Designing a nanobody against a Paenibacillaceae DNA-packaging protein

The surface this nanobody covers is mostly helical, with aromatic and aliphatic side chains lying among polar ones. It belongs to a DNA-packaging protein from Paenibacillaceae, and the sequence shown may be just one domain of that protein. All structures here are computer models, and every effect on binding is predicted from them rather than measured.

Target sequence: MLDELKEYLRLDMDETGEDTFLSSLIIAAKSYIKTATGKEVDELNSLHKLALFMLCTHWYENRNTVIIGQPSKTLEYSLQSIMFQIEWSDTV

Starting nanobody: QVQLQESGGGLVQAGGSLRLSCTTSGRTSSIIVVSWFRQAPGEEREFVGAILRSDGDTDYADSVKGRFTISRDNAKNTFYLQMNSLKTEDTAVYYCAALARTGGNPFSTAWYWGQGTQVTVSS

In silico complex, binder last:
């Protein structure tokens, strides 16, 4: 999961100085998704991973700067749609 | 919406211990994770450790693992960083920060920062 997140963020794999921080964001995102959807994150489910990566990316990119603005409406809509699909996925 | 106030910094000899406090106020139930960071002069801010609000799960940077412990007092809305076996390289301004929800959609979140507290470890 961590290496996949680093690839998603386009980080250098040889740079390990933030690995523990990124791991803490993964744990927070798993907890967030479980609270929001009632479903545990399945690391083999590509939809679950996408939601996790989108959350982690948002939190990571905004950690070191003054918060300048809201995420784009397209990004908000996409994550809301993905979270809804996760919530209802077991009905299939 | 969330305010954070660090306290407990000071001067300590190498090998000593110090406990920092991060008192949170405002919409504290919106907090997802509290993290400690530190910054030495002329360096980038470095992650120290984090505690998940929901279950108290913790994680630490390798440089402090085994020496630093994060805990929470739910009744006081306060998070602690217990620093043991301090080294001169631990000298920095220490910040607590909270990642918290600010609204109803999944991306309505923000980081809130304290002002920092100085820790100086003398040899």
């Amino acid at each position: 999961m961590l290496d996949e997140l680093k690839e998603y963020l386009r980080l250098d794999m040889d740079e390990t100085g933030e690995d523990t921080f990124l791991s803490s964001l993964i744990i927070a995102a798993k907890s967030y998704i479980k609270t929001a959807t009632g479903k545990e994150v399945d690391e083999l489910n590509s939809l679950h991973k996408l939601a996790l990566f989108m959350l982690c990316t948002h939190w990571y990119e905004n950690r070191n700067t003054v918060i300048i603005g809201q995420p784009s409406k397209t990004l908000e809509y996409s994550l809301q749609s993905i979270m809804f699909q996760i919530e209802w996925s077991d009905t299939v | 919406q969330v305010q954070l106030q660090e306290s407990g910094g000071g001067l300590v000899q190498a090998g000593g211990s110090l406990r920092l406090s991060c008192t949170t106020s405002g919409r504290t139930s919106s907090i997802i994770v509290v993290s400690w960071f530190r910054q030495a002069p002329g360096e980038e801010r470095e992650f120290v450790g984090a505690i998940l609000r929901s279950d108290g799960d913790t994680d630490y940077a390798d440089s402090v693992k085994g020496r630093f412990t994060i805990s929470r007092d739910n009744a006081k809305n306060t998070f602690y960083l217990q620093m043991n076996s301090l080294k001169t390289e631990d000298t920095a301004v220490y910040y607590c920060a909270a990642l918290a929800r600010t609204g109803g959609n999944p991306f309505s979140t923000a980081w809130y920062w304290g002002q920092g507290t100085q820790v100086t470890v003398s040899s």

Residues are numbered sequentially along each chain, not by an antibody scheme. At the start, the binder's framework residues Phe37 and Phe47 rest on target Phe21, CDR1 meets target Tyr32, and CDR2 covers target Ala28 and Ser31. CDR3 spreads over a wider area that includes target Tyr32, His58 and Trp59. Each candidate makes one mutation in the running best and is compared with it.

Q: What happens with Pro106Arg, in the binder's CDR3?

A: Predicted affinity increases greatly. The proline hydrogen-bonds to target Tyr32 through its backbone. Arginine instead forms a salt bridge with target Glu87, hydrogen-bonds to the backbone of target Ala36 and lies against target Phe84. Next door, binder Phe107 leaves target Leu79 and gains Ala36 and Phe84. A long, positively charged side chain seems to suit this spot because it can pass along a hydrophobic surface to reach an acidic partner. Pro106Arg is carried forward.

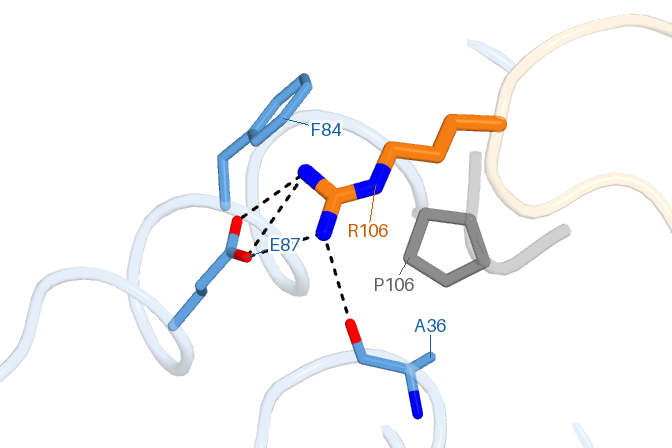
Pro106Arg near target Ala36, Phe84 and Glu87, with the old binder laid onto the new pose, the old side chain gray, the new one orange and target residues blue. The close-ups each come from a single predicted structure, whose polar contacts are dashed; the discussion ignores those that don't recur across predictions.

Q: How does Asn105Gly, one step back along CDR3, fare?

A: It is disfavored by the calculation. Asparagine rests against target Gln80, whereas glycine only grazes target Glu76. Binder Arg106 and Phe107 both lose target Phe84, and Phe107 gives up a backbone hydrogen bond to target Tyr32 while settling against Tyr32 and Leu79. The asparagine may help hold its neighbors in place, and it stays.

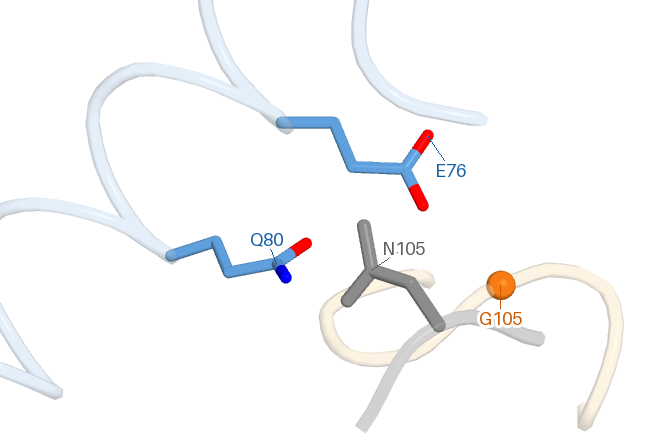
Asn105Gly beside target Glu76 and Gln80.

Q: What does Arg101Phe do in CDR3?

A: It is predicted to destabilize the complex severely. Both side chains lie against target Tyr32, and binder Phe107 gains contact there too. However, binder Arg106 loses its hydrogen bond to target Ala36, binder Thr109 loses its backbone bond to target His58, and binder Leu52 parts from target Ala28. The cost appears to come from shifts across the interface, so Arg101 is kept.

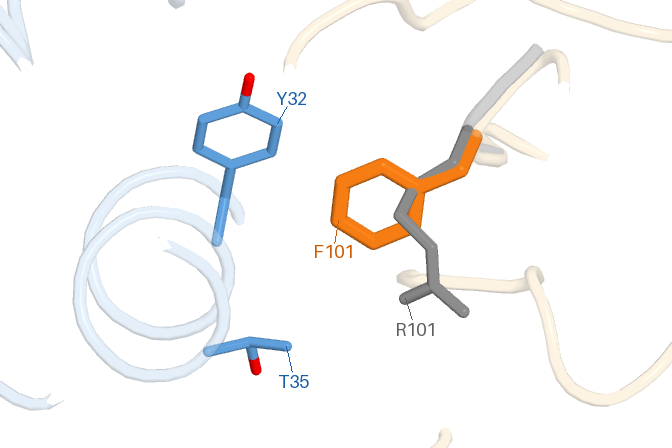
Arg101Phe with target Tyr32 and Thr35.

Q: In CDR2, what follows from Leu52Trp?

A: Predicted affinity decreases sharply. Leucine fits against target Ala28 and Ser31, but with tryptophan the model finds no reliable placement for the binder. Those small target residues let the helix come close, plausibly leaving too little room for an indole ring. The running best is unchanged.

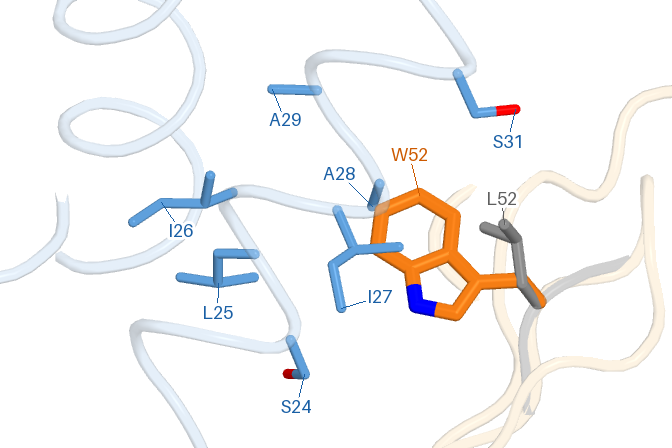
Leu52Trp laid onto the earlier design's pose, with target residues including Ser24, Ile27, Ala28 and Ser31.

Q: How does the calculation treat Leu99Asp in CDR3?

A: The candidate is heavily disfavored and is set aside. Leucine sits against target Trp59, while the aspartate variant has no dependable bound structure. A likely reason is that a carboxylate gives up favorable contact with water and gets little back from an aromatic ring.

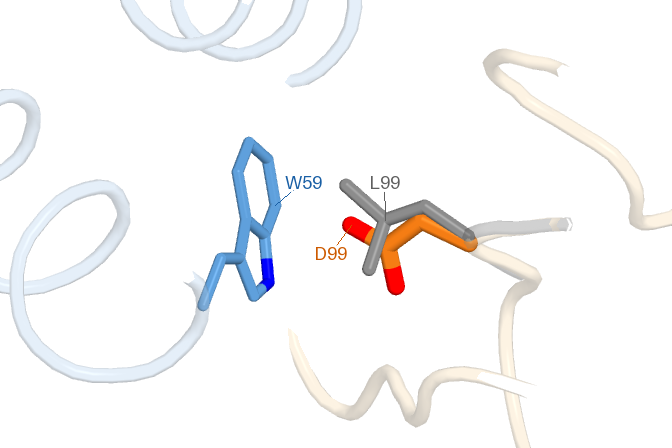
Leu99Asp laid onto the earlier design's pose, next to target Trp59.

Q: What is the effect of Thr109Tyr, further along CDR3?

A: A large destabilization of the complex is predicted. Threonine nestles against target Tyr32 and Trp59, hydrogen-bonds to Trp59, and uses its backbone to bond to target His58. The tyrosine variant cannot be placed with confidence. Its ring is probably too large for a niche that suits a compact hydroxyl-bearing residue, and Thr109 remains.

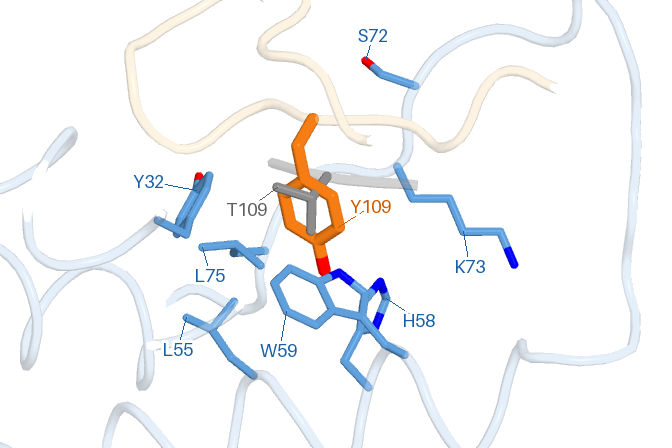
Thr109Tyr among target residues including Tyr32, Leu55, His58 and Trp59.

Q: What about Leu99Glu, which puts a longer acid into CDR3?

A: Predicted affinity decreases steeply. As with aspartate, a design with leucine on target Trp59 gives way to an uncertain complex. The extra length brings no rescue, which suggests that the trouble with both acids is their charge or the loss of hydrophobic surface. Leu99 is retained.

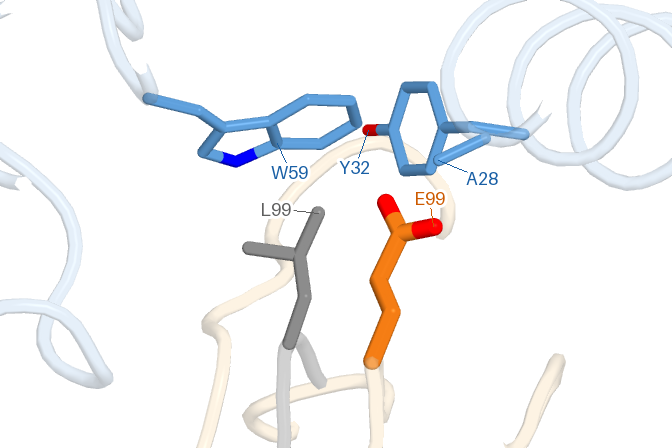
Leu99Glu with target Ala28, Tyr32 and Trp59.

Q: What comes of Ala110Gly, which removes a methyl group from CDR3?

A: It is predicted to stabilize the complex. Alanine has no consistent contact with the target, and glycine merely brushes target His58, so the contacts do not explain the gain. Added backbone freedom might help the flanking binder residues Thr109 and Trp111 settle. Ala110Gly joins Pro106Arg in the running best.

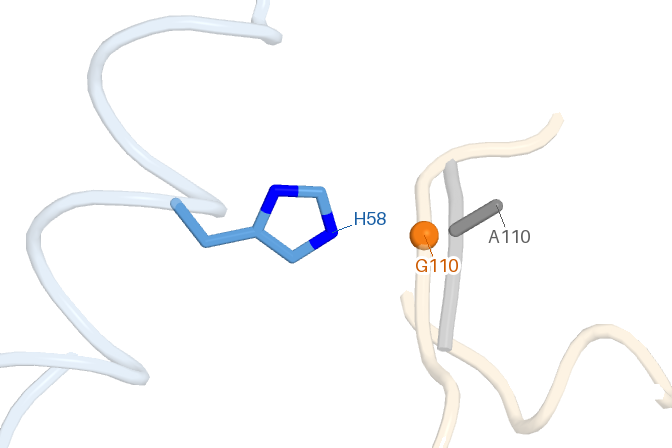
Ala110Gly beside target His58.

Q: With Gly110 in place, what does the CDR3 reversion Arg106Pro do?

A: It causes a large decrease in predicted affinity. Proline regains its backbone hydrogen bond to target Tyr32 and touches target Met83, but the arginine's links to target Ala36, Phe84 and Glu87 vanish. Binder Phe107 moves from target Ala36 and Phe84 back to Leu79, and binder Asn105 rearranges its contact with target Glu76. This largely mirrors the first candidate, and Arg106 stays.

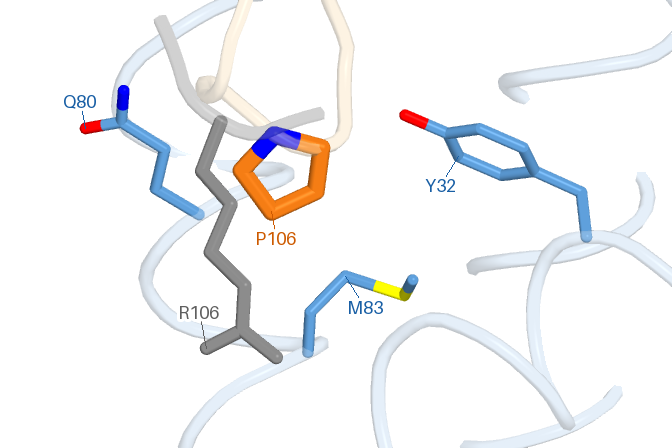
Arg106Pro with target Tyr32, Gln80 and Met83, the old binder laid onto the new pose.

Q: How does Phe107Glu, in the middle of CDR3, turn out?

A: The calculation strongly disfavors it. Phenylalanine lies among target Ala36, Gln80, Met83 and Phe84, with its backbone hydrogen-bonded to target Tyr32. Glutamate yields no trustworthy arrangement, presumably because this largely nonpolar patch is a poor home for a charge. The mutation is dropped.

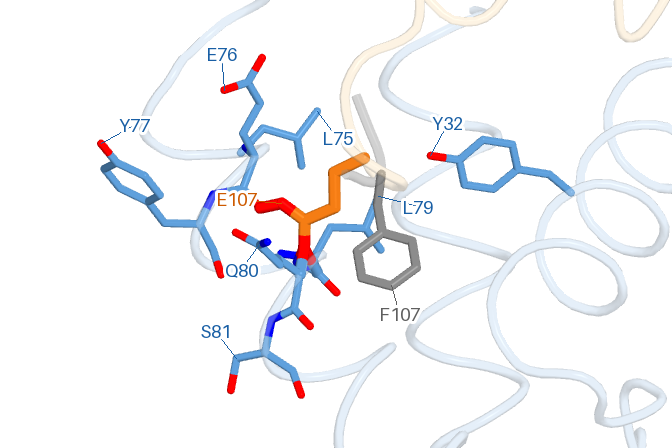
Phe107Glu with target residues including Tyr32, Glu76, Leu79 and Gln80.

Q: And Phe107Val, a smaller hydrophobic residue at the same position?

A: Predicted affinity again decreases greatly. Valine keeps the backbone bond to target Tyr32 and the contact with Gln80, but meets target Glu76 and Leu79 in place of Ala36, Met83 and Phe84. Binder Arg106 gains a backbone bond to target Tyr32, while binder Asn105 loses target Glu76 and Gln80 and binder Trp113 loses target Thr65. Hydrophobicity alone seems insufficient without the ring's reach, so Phe107 is kept.

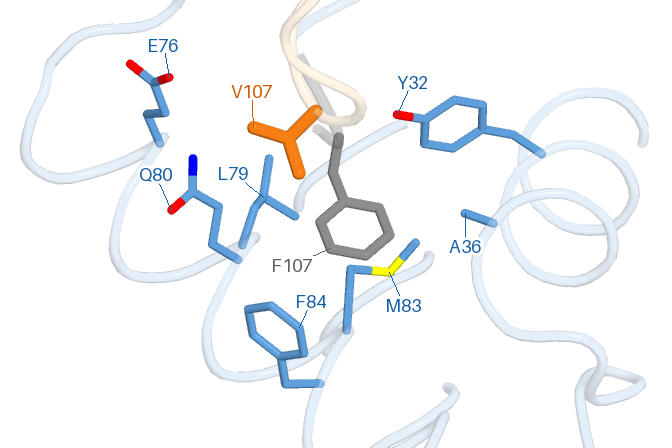
Phe107Val with target Tyr32, Ala36, Glu76, Leu79, Gln80, Met83 and Phe84.

Q: Over in CDR1, what does Val33Met do?

A: This candidate is favored by the calculation. Valine touches target Ala28, and methionine keeps that contact while extending to target Ser24, one helical turn away. In CDR2, binder Leu52 gains target Ile27 and binder Asp59 gains target Thr20. The longer, flexible side chain probably improves the fit along this helix. Val33Met is carried forward with Pro106Arg and Ala110Gly.

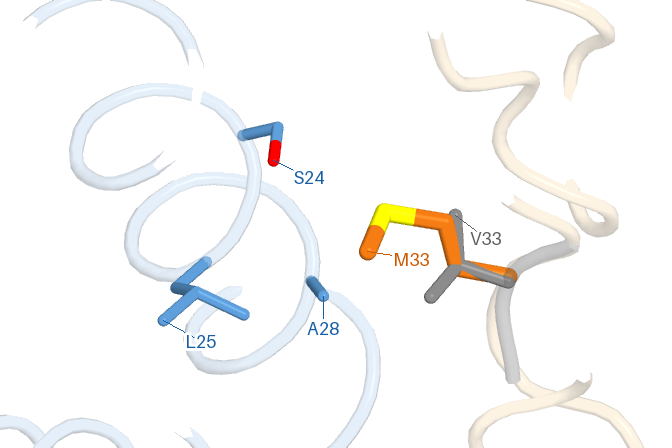
Val33Met beside target Ser24, Leu25 and Ala28.

Q: Now that the binder carries Met33, how does Arg106Pro fare in CDR3?

A: It is predicted to destabilize the complex greatly. Proline offers its backbone bond to target Tyr32 in exchange for the salt bridge to target Glu87 and the hydrogen bond to target Ala36. Binder Phe107 again loses target Ala36 and Phe84, and binder Asn105 loses target Gln80. The CDR1 change does not appear to make arginine dispensable, and the running best stands.

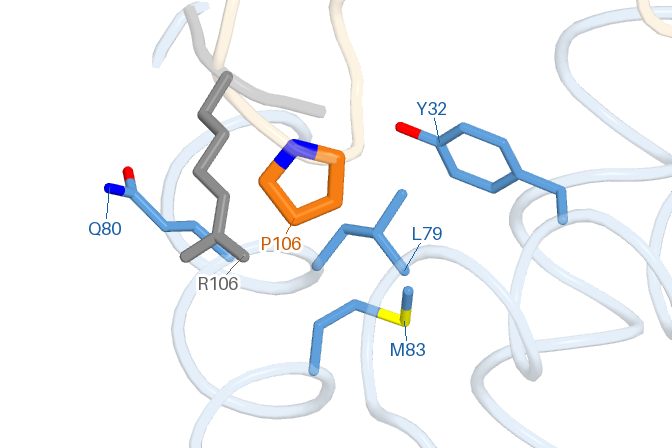
Arg106Pro with target Tyr32, Leu79, Gln80 and Met83, the old binder laid onto the new pose.

Q: What if Arg106Gly removes that side chain altogether?

A: A sharp decrease in predicted affinity follows. Glycine, like proline, bonds to target Tyr32 through its backbone and reaches neither Ala36 nor Glu87. Binder Asn105 comes away from target Gln80, and binder Phe107 from target Ala36. Since flexible and rigid residues both fall short, arginine's advantage likely lies in its own side chain more than in relief from proline's stiffness. Arg106 is retained.

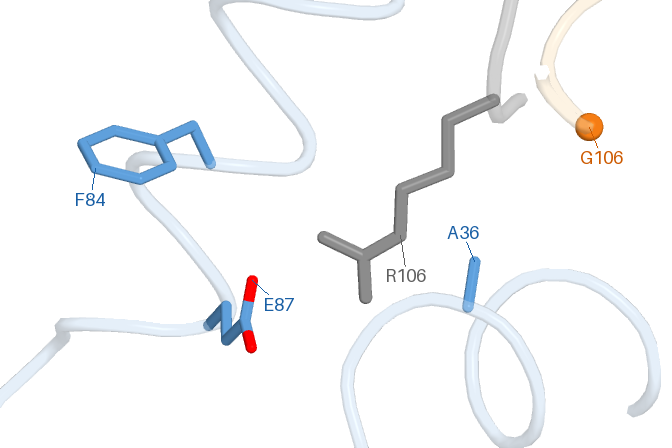
Arg106Gly with target Ala36, Phe84 and Glu87.

Q: What is predicted for Arg101Trp in CDR3?

A: It is strongly disfavored. Arginine leans on target Tyr32, which tryptophan only skims. The backbone hydrogen bond to that tyrosine passes from binder Phe107 to binder Arg106, and binder Asn105 trades its packing against target Gln80 for hydrogen bonds to Glu76 and Gln80. New hydrogen bonds need not mean a better design. Both aromatic replacements seem to disturb how the loop sits, and Arg101 stays.

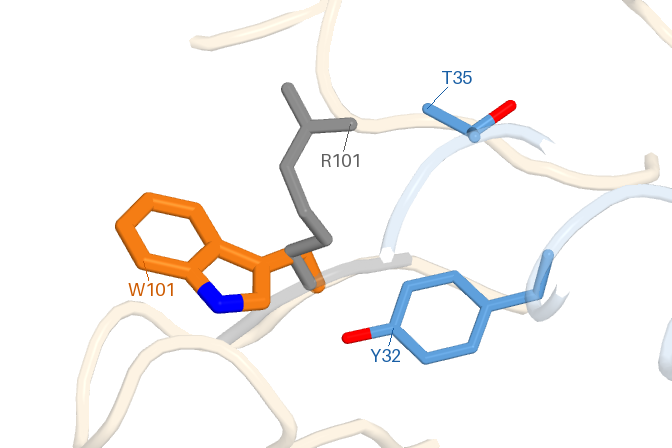
Arg101Trp with target Tyr32 and Thr35.

Q: How does Arg106His, which puts an imidazole ring in CDR3, compare?

A: The complex is predicted to be far less stable. Histidine makes only glancing contact with target Tyr32 and replaces neither the bond to target Ala36 nor the bridge to Glu87. Binder Phe107 loses target Ala36 and Phe84, and binder Asn105 loses target Gln80. Histidine is shorter and mostly neutral, so it probably lacks the necessary reach and charge. It is not adopted.

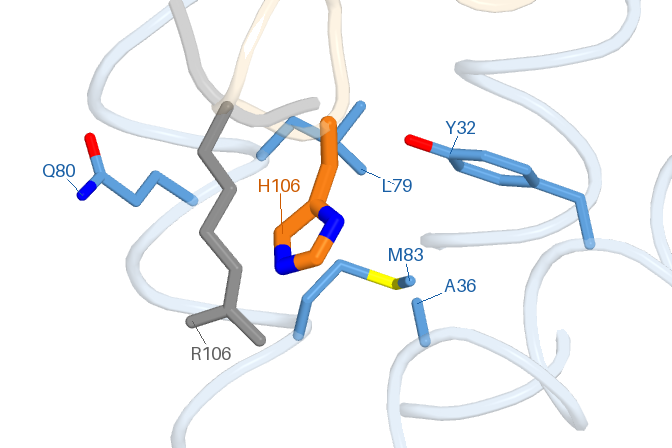
Arg106His with target Tyr32, Ala36, Leu79, Gln80 and Met83, the old binder laid onto the new pose.

Q: Near the end of CDR3, what does Trp111Leu do?

A: Predicted affinity decreases by a wide margin. Tryptophan spans target Phe21, Leu25 and Arg63 and hydrogen-bonds to the backbone of target Trp59. With leucine, the modelled binding mode is unresolved. Leucine has neither the broad face nor the ring NH of an indole, and either loss could matter. Trp111 remains.

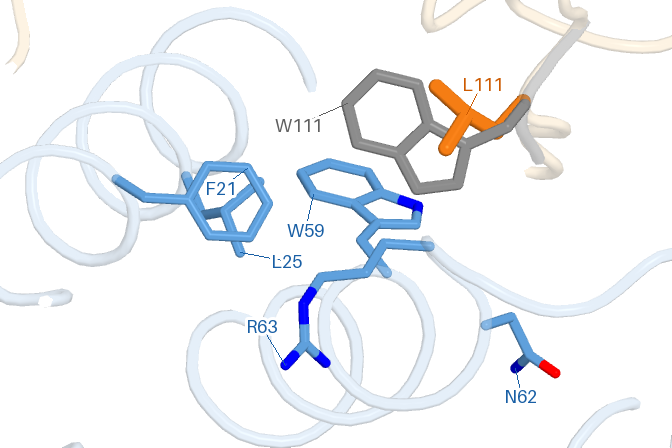
Trp111Leu laid onto the earlier design's pose, with target Phe21, Leu25, Trp59, Asn62 and Arg63.

Q: What happens when Phe107Asn places a neutral amide in CDR3?

A: The calculation disfavors it heavily. Asparagine touches only target Leu79, giving up the backbone bond to target Tyr32 and the ring's contacts with target Ala36, Gln80, Met83 and Phe84. Binder Asn105 also loses target Gln80. Together with glutamate and valine, this points to a need for a large nonpolar side chain, and Phe107 is kept.

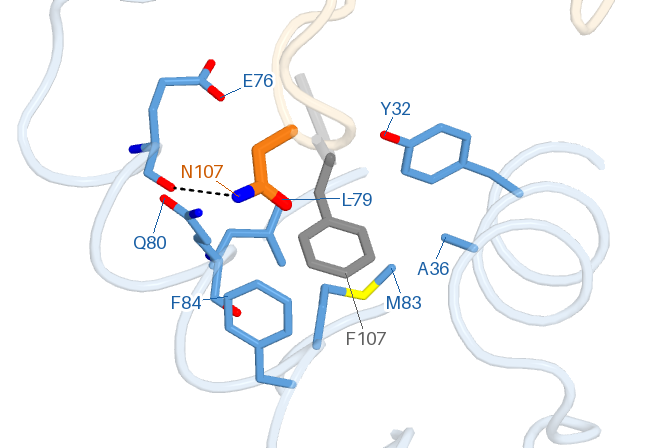
Phe107Asn with target Tyr32, Ala36, Glu76, Leu79, Gln80, Met83 and Phe84.

The best design overall combines Val33Met, Pro106Arg and Ala110Gly. Its modelled interface is confident, and its predicted affinity is far higher than that of the starting nanobody.

Final nanobody: QVQLQESGGGLVQAGGSLRLSCTTSGRTSSIIMVSWFRQAPGEEREFVGAILRSDGDTDYADSVKGRFTISRDNAKNTFYLQMNSLKTEDTAVYYCAALARTGGNRFSTGWYWGQGTQVTVSS

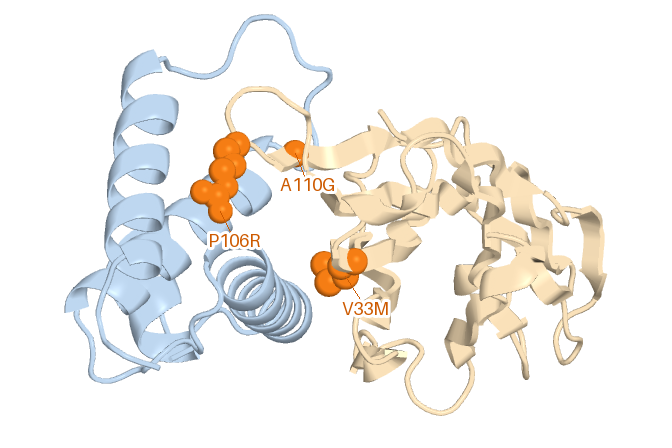
The whole final complex, with the target pale blue, the binder pale orange and the side chains that differ from the start shown as orange spheres.

Against this target, the predictions favor an interface carried largely by CDR3. They favor arginine at binder position 106, long enough to reach target Glu87 and the backbone of Ala36, beside phenylalanine at 107 to cover target Ala36, Met83 and Phe84. Around target Trp59, they prefer a binder with hydrophobic leucine at 99, compact hydrogen-bonding threonine at 109 and broad tryptophan at 111. The binder's Arg101, Asn105 and Gly110 are preferred to the alternatives tried, possibly for how they shape the loop. Along the target helix bearing Ser24 and Ala28, the favored binder residues are the medium-sized, nonpolar Met33 and Leu52.

The predictions argue against acids at binder position 99, smaller or polar residues at 107, bulky rings at 52 and 109, and aromatics at 101. They also disfavor trimming Asn105 or Trp111, or replacing Arg106 with a shorter, uncharged residue.